Client: What is the target, and where does the binder sit?

Consultant: It is a DUF3253 domain-containing protein from Fodinicurvata, possibly just one domain of it. The site is a mostly helical surface with adjoining loops, rich in charged residues. Every structure and outcome here is a computed prediction, not an assay result.

Client: The target sequence is: MSREAPEPEKQNTALSEDGLDPLAETILELLRDAEPGKTITPTDAARTYAATRPEAKKSRELWRRYLPAARQQALFLARRGDITIYRRGVPQDPHAPVKGLIRLGLASPQS

The starting antibody Fv is: VH: QVQLVESGGGLVKPGGSLRLSCAASGFRISAHITTWIRQAPGQGLEWVSYIIGSRGTTYYADSVKGRFTISRDNAKNSLFLQMNSLRVEDTAVYYCARDYNWNGLDVWGQGTTVTVSS VL: DIQMTQSPSSLSASVGDRVTITCRASQSIGSDLNWYQQKPGKAPKLLIYAASTLQSGVPSRFSGSGSGTDFTLTISSLQPEDFATYYCQQLYWAVEITFGQGTRLEIK

Structure prediction before any mutation:
Amino acid sequence: MSREAPEPEKQNTALSEDGLDPLAETILELLRDAEPGKTITPTDAARTYAATRPEAKKSRELWRRYLPAARQQALFLARRGDITIYRRGVPQDPHAPVKGLIRLGLASPQS
Amino acid sequence: QVQLVESGGGLVKPGGSLRLSCAASGFRISAHITTWIRQAPGQGLEWVSYIIGSRGTTYYADSVKGRFTISRDNAKNSLFLQMNSLRVEDTAVYYCARDYNWNGLDVWGQGTTVTVSS
Amino acid sequence: DIQMTQSPSSLSASVGDRVTITCRASQSIGSDLNWYQQKPGKAPKLLIYAASTLQSGVPSRFSGSGSGTDFTLTISSLQPEDFATYYCQQLYWAVEITFGQGTRLEIK
């Protein structure tokens, strides 16, 4: 099930062997390895990814630069059906605008 | 049910080597930041190393850099610390601990004791 | 390097007292400050993260405050089981972890 990848201008960090953006890969790995039913936030993914970057040693808030991209990748994954976006515990329609604080979980087979 | 258990401590002479293990249960070690913290007798807590991310990015305290190597085996759900060129100053209880998504070290093992002495 | 300095290094207090322990960072760390309790012979236990968020299962008599460089742990009414050493800890932007030197709290 392939999705149209972003144009080549995405960060050239297409280091993912699956063609996924590294932030999308980070989201999926955090969720796959989390306890069943646990959720994460885009901030969790952004902080985790930022910690792996060479620039992490020189920037106290590098993860903030990745936060918008982490939200974008979460939306991308939700539209693919890989994850569910929650707001205050309620599943959100990924094809509608999603505002505010969100949490991310693995998609249920029926959802 | 969520648990970390260290093993592999012991008595070793200066210049020697030791390998610590930390077995995780109740959660997947790859989904979290996993960390070694040590505490010398009568002293405070000192961070040693952690590993994070899918590619296993590692960080070390300056006091151990070049001598210690952190690693994990995701299939065995285990964290390791290879300690080489040990010094008397490395004598401590070594804890493994996890940080769940930057919310602090919420799970700790019981510790394993390393004694470096002639 | 970020230095974390706790005050006081030790103190004695009576059951029922209000106890305040401070932690100062050598440079701003925002709210990335955690507090731990360690009883003799045991591993540390997380009390508070993000400067002021109480960890699940921690009694409400514990509270944290502060941001930037100055942080405070407060025990509003000291109990006998609170005899322990307390550590602050900063998570310096994903690459370094630094603990304060500890505050030993004696009861009675």

How do we label residues?

Consultant: H: marks the heavy chain and L: the light chain, each numbered sequentially. Target residues have no prefix.

Client: Tell me whether the first candidate, H:G53T, binds better or worse than the starting design.

Consultant: Better, as predicted. In CDR-H2, glycine only grazes T52, while threonine packs against T48, replacing H:I52 there. H:Y100 also reaches K38, L:Y92 hydrogen-bonds to R60, and L:W93 meets R47, so the gain may reflect a wider resettling. This becomes the working design.

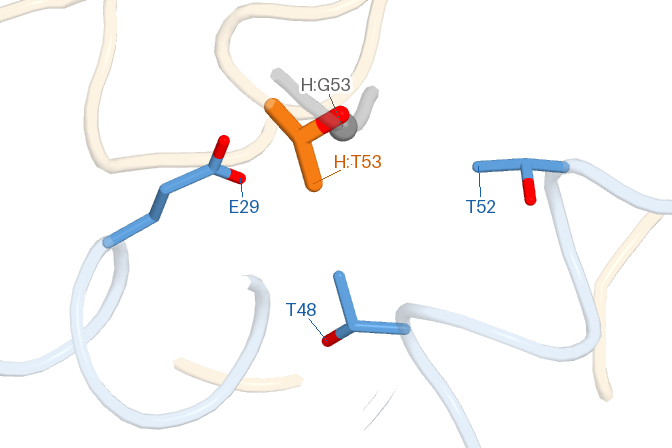
H:G53T near E29, T48 and T52, with the old side chain gray, the new one orange and target residues blue. In every panel, a dashed line is a polar contact in that particular model; only those that persist from model to model count as bonds in the text.

Client: Is the H:I29F candidate going to bind worse?

Consultant: Yes, it is predicted to be worse, so we leave it out. Neither residue at this CDR-H1 position holds a target contact, yet L:Y92 loses R60 and L:W93 loses R47 and A50. The larger ring may shift the pose indirectly.

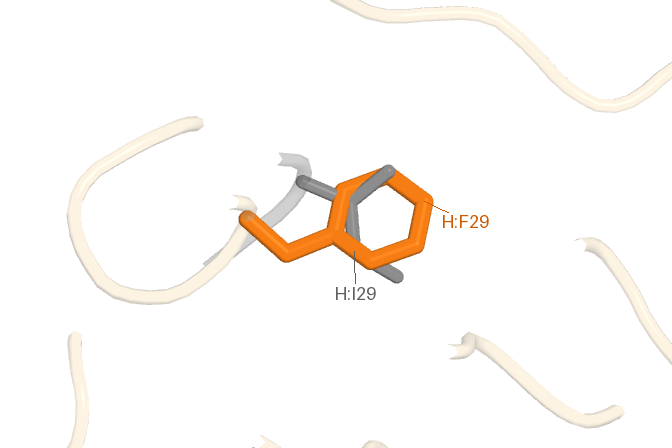
H:I29F, with no target residue close enough to draw.

Client: True or false: H:I33L would outperform the working design.

Consultant: False, it is expected to underperform, and the working design stays. This CDR-H1 residue has no steady target contact before or after, but L:W93 comes away from A50, E61 and L62. Any effect of the different branching is presumably indirect.

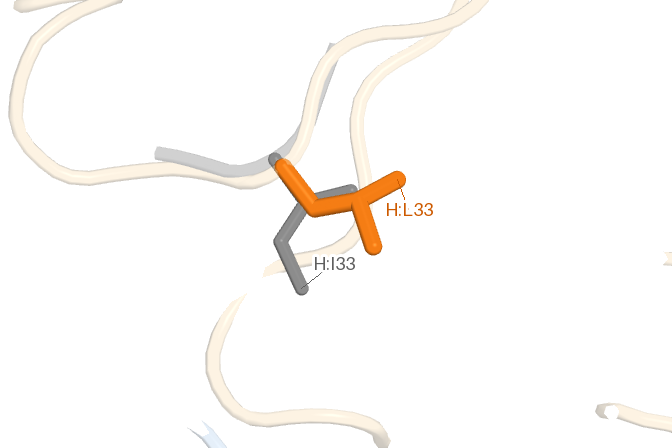
H:I33L, with no target residue near enough to show.

Client: Is H:T53S predicted to be an improvement?

Consultant: No, a large step backward, so threonine stays. Serine lacks the methyl group that may help threonine pack against T48. But this candidate yields no reliable pose, and glycine manages without that methyl, so the explanation is incomplete.

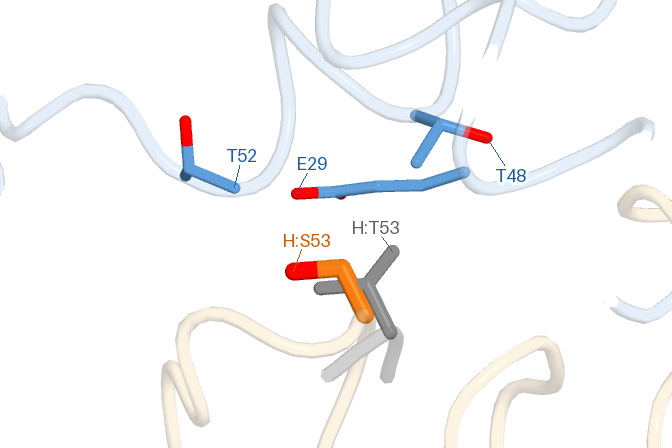
H:T53S beside target residues E29, T48 and T52.

Client: So if I introduce H:Y59L, does binding go down?

Consultant: Yes, predicted binding drops sharply, and we keep tyrosine. From CDR-H2 it hydrogen-bonds to the A51 backbone and lies against K57. Leucine is shorter and has no hydroxyl, which plausibly explains why no dependable pose emerges.

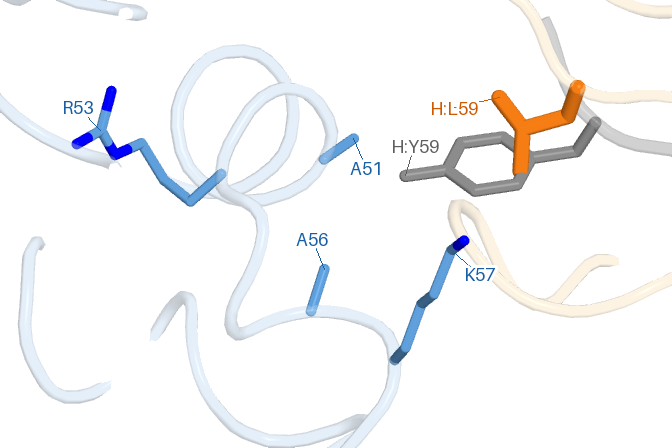
H:Y59L with target residues A51, R53, A56 and K57.

Client: Tell me how H:I29F, H:I33L and H:T53G together compare with the working design.

Consultant: Far better in the predictions, and all three carry forward. H:F29 and H:L33 still make no steady target contact, and the restored glycine trades T48 for a light touch on T52. Nearby, H:V2 meets E35, H:A31 meets E29, and H:R28 forms a backbone-to-backbone hydrogen bond with D33. These seem to outweigh losing the contacts of H:Y59 with K57, L:Y92 with R60 and L:W93 with R47.

Both CDR-H1 mutations fare worse singly alongside threonine, so context matters. The combination may reshape the loops, but no single mutation can take the credit.

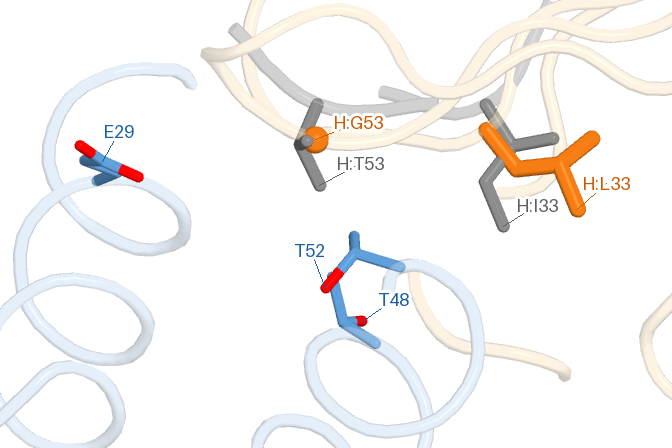
H:T53G and H:I33L, shown with E29, T48 and T52.

Client: Is H:G53A going to bind worse?

Consultant: Yes, far worse by prediction, so glycine remains. Alanine gives up the faint T52 contact, while H:V2 loses E35, and the hydrogen bonds from H:R28 and H:H32 to the D33 and L30 backbones disappear. Threonine works here earlier, so size alone is no explanation. Perhaps this new arrangement needs glycine's compactness or backbone freedom.

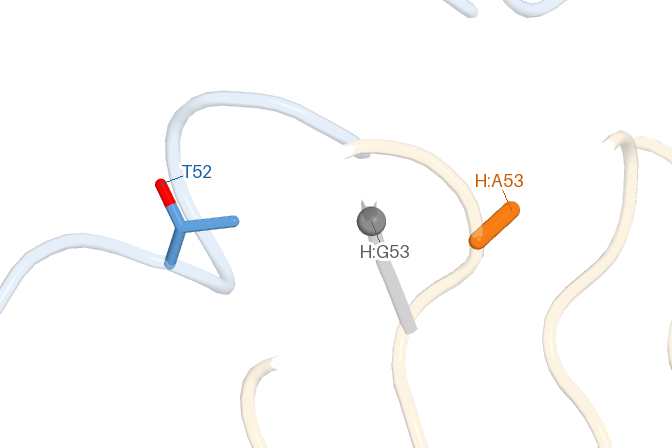
H:G53A next to target residue T52.

Client: True or false: H:Y100I would beat the working design.

Consultant: False, they tie in the predictions, and tyrosine stays. In CDR-H3 it packs against A34 and K38 and hydrogen-bonds to the T39 backbone. Isoleucine retains none of this, although the L:L91 backbone gains a hydrogen bond to R47. The tyrosine's contacts appear dispensable or readily offset.

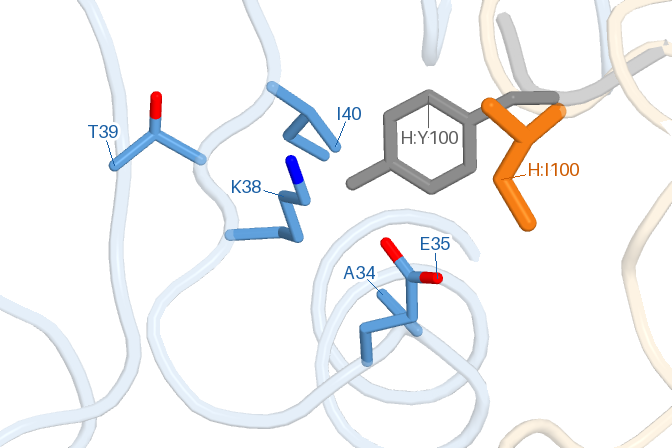
H:Y100I facing A34, E35, K38, T39 and I40.

Client: Is H:R98L predicted to improve on the working design?

Consultant: No, it is a major setback and is discarded. This CDR-H3 arginine forms a salt bridge with E35, which uncharged leucine cannot replace, and the candidate has no convincing pose. The charge pair probably matters, though arginine may also support the loop itself.

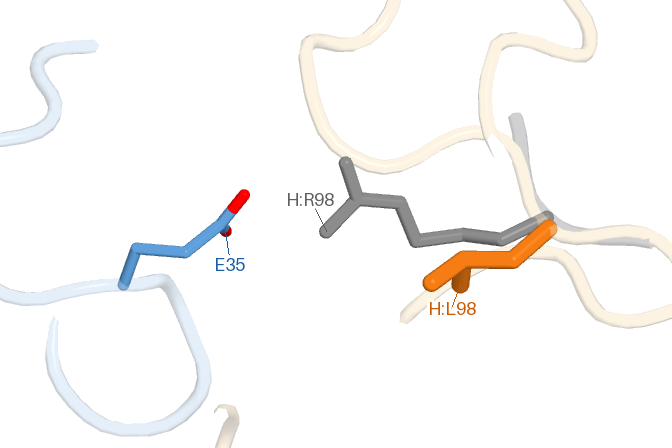
H:R98L laid onto the earlier design's pose, near E35.

Client: If I introduce L:V95E, does binding go down?

Consultant: Yes, computed binding drops, so valine stays. In CDR-L3 it rests against A56 and K57. Glutamate keeps only the K57 packing, with no salt bridge to that lysine. L:Y92 regains its R60 hydrogen bond, but H:A31 stops packing against D33. This spot seems to suit a compact nonpolar group better than a charge.

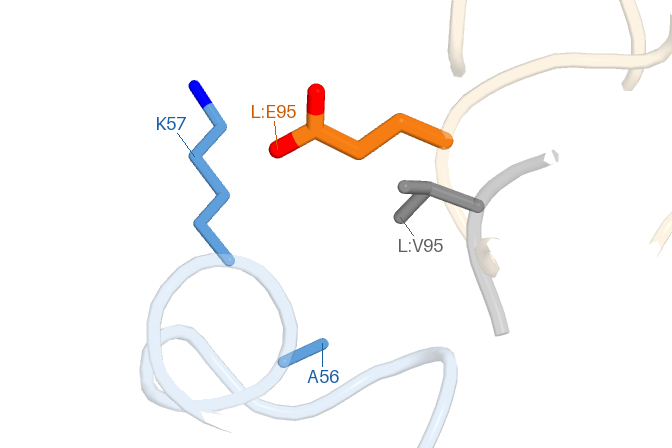
L:V95E alongside target residues A56 and K57.

Client: Tell me whether H:Y59K leaves binding better or worse.

Consultant: Much worse, the predictions say, and we drop it. Lysine only brushes A51, losing tyrosine's hydrogen bond to its backbone, and H:I52 loses A51 too. New L:W93 packing against E61, L62 and W63 does not compensate. Together with the leucine result, this suggests a need for tyrosine's rigid ring and well-placed hydroxyl.

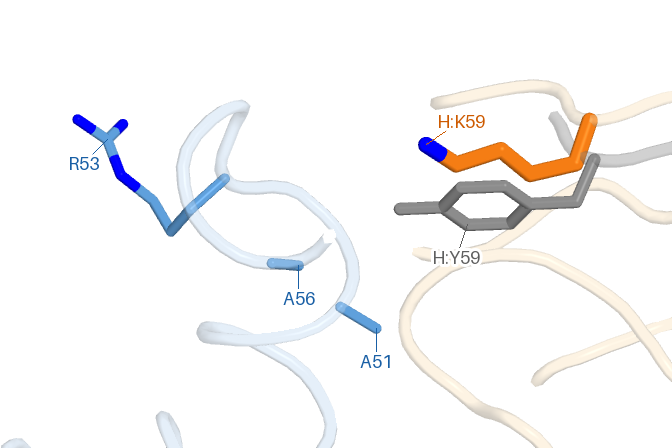
H:Y59K with target residues A51, R53 and A56.

Client: Is H:H32L going to bind worse?

Consultant: No, it is predicted to bind better and becomes the working design. The CDR-H1 histidine packs against L30 and D33 and hydrogen-bonds to the L30 backbone. Leucine leaves L30, still packs against D33, and hydrogen-bonds to D33 through its own backbone. H:Y100 gains I40 and H:W102 gains D44, although H:A31 stops packing against L30 and D33, and H:R98 approaches the like-charged K38. Leucine may let the loop settle more favorably around D33.

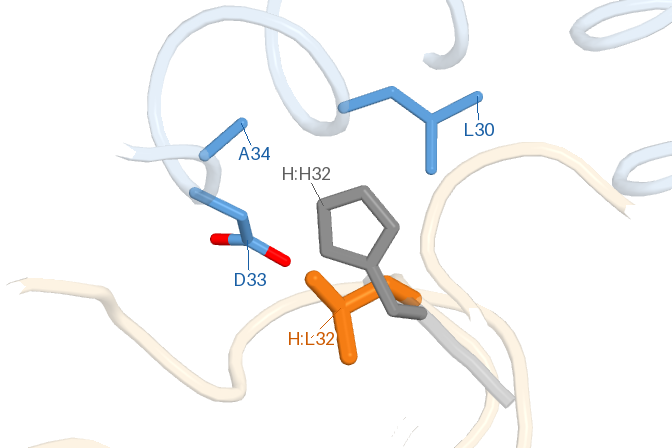
H:H32L beside target residues L30, D33 and A34.

Client: True or false: H:S54N would outperform the working design.

Consultant: False, the two are expected to tie, so serine stays. In CDR-H2 it hydrogen-bonds to E29, whereas the longer asparagine bonds to E25 and packs against both glutamates. H:S30 takes over the E29 bond and H:A31 regains L30, while L:W93 loses its bond to the A56 backbone. It looks like an even exchange.

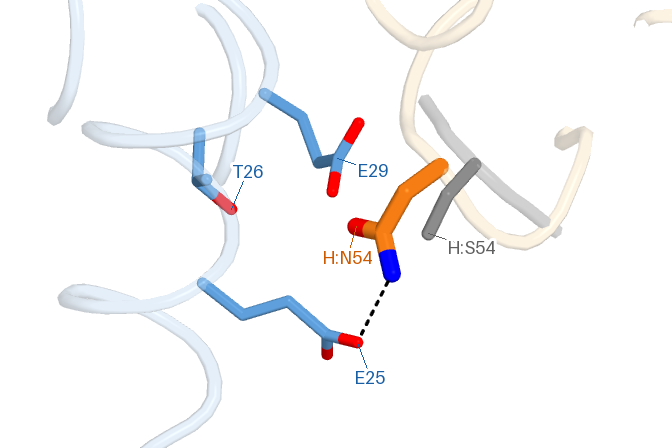
H:S54N near target residues E25, T26 and E29.

Client: Is H:R55K predicted to be an improvement?

Consultant: No, roughly equal, and arginine stays. Neither side chain at this CDR-H2 position engages the target steadily, and both are positive, which fits the lack of change.

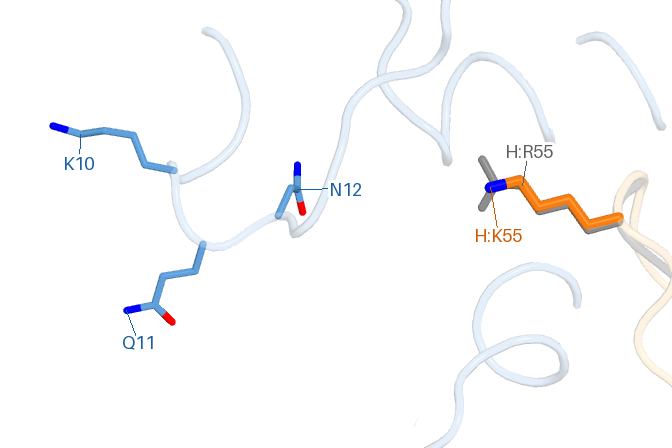
H:R55K with target residues K10, Q11 and N12.

Client: So with H:Y100W, does binding go down?

Consultant: No, predicted binding holds steady, and we retain tyrosine. Tryptophan keeps the packing against A34, K38 and I40, adds T39, and hydrogen-bonds to the L30 backbone. Elsewhere hydrogen bonds reshuffle, with H:S54 moving from E29 to E25 and L:Q27 losing R60. As with isoleucine, changing the contacts here seems to matter little.

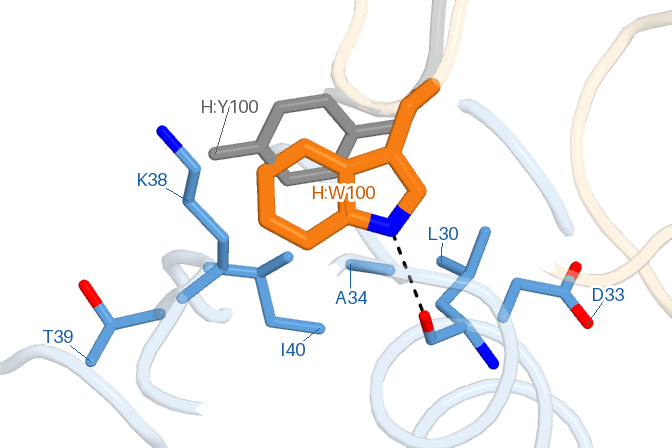
H:Y100W among L30, D33, A34, K38, T39 and I40.

Client: Tell me whether H:W102E leaves binding better or worse.

Consultant: Far worse in the predictions, so tryptophan stays. This CDR-H3 residue lies across D44, R47, T48 and A51, hydrogen-bonding to T48 and the D44 backbone. With glutamate, no trustworthy pose appears. It could in principle pair with R47, but it probably cannot replace the broad ring and may repel D44.

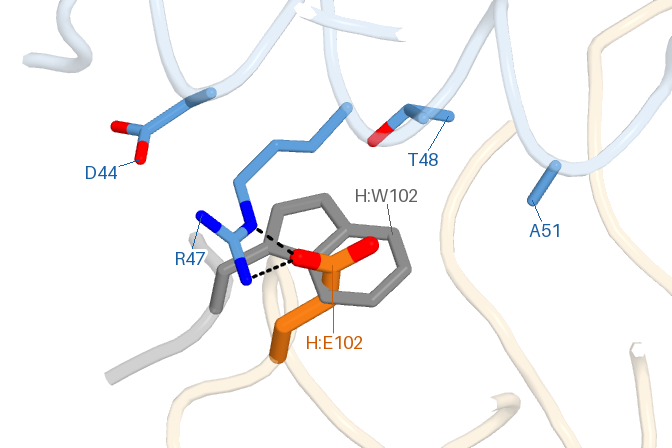
H:W102E facing D44, R47, T48 and A51.

Client: Which design comes out best overall?

Consultant: The one carrying H:I29F, H:H32L and H:I33L, with H:G53 as at the start. It is predicted to bind far better than the starting design, with a confidently modelled interface.

Its sequence is: VH: QVQLVESGGGLVKPGGSLRLSCAASGFRFSALLTTWIRQAPGQGLEWVSYIIGSRGTTYYADSVKGRFTISRDNAKNSLFLQMNSLRVEDTAVYYCARDYNWNGLDVWGQGTTVTVSS VL: DIQMTQSPSSLSASVGDRVTITCRASQSIGSDLNWYQQKPGKAPKLLIYAASTLQSGVPSRFSGSGSGTDFTLTISSLQPEDFATYYCQQLYWAVEITFGQGTRLEIK

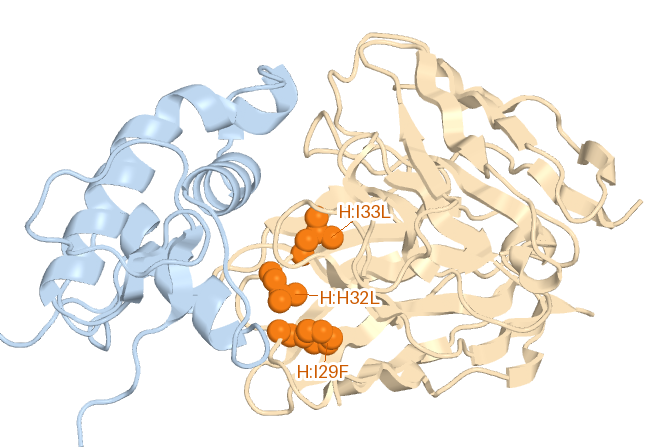
The final complex, with the target pale blue, the binder pale orange and side chains that differ from the start as orange spheres.

Client: What does this target want from a binder?

Consultant: The predictions favor a broad aromatic ring at H:W102 over the D44 to A51 helix face, tyrosine at H:Y59 reaching the A51 backbone, and a positive H:R98 opposite E35. They favor CDR-H1 wrapping D33 in hydrogen bonds, largely from its backbone, with H:L32 in place and with H:F29, H:L33 and H:G53 kept as a set. On the light chain, nonpolar L:V95 suits A56 and K57. The L:D32 salt bridge to R47 and the L:Y92 and L:W93 contacts around R60 also contribute surface, though their importance is untested.

H:S54, H:R55 and H:Y100 tolerate the substitutions tried, without predicted gain. The predictions argue against replacing the tryptophan, tyrosine and arginine anchors, putting alanine at H:G53, or placing an acid at L:V95 simply because a lysine is nearby.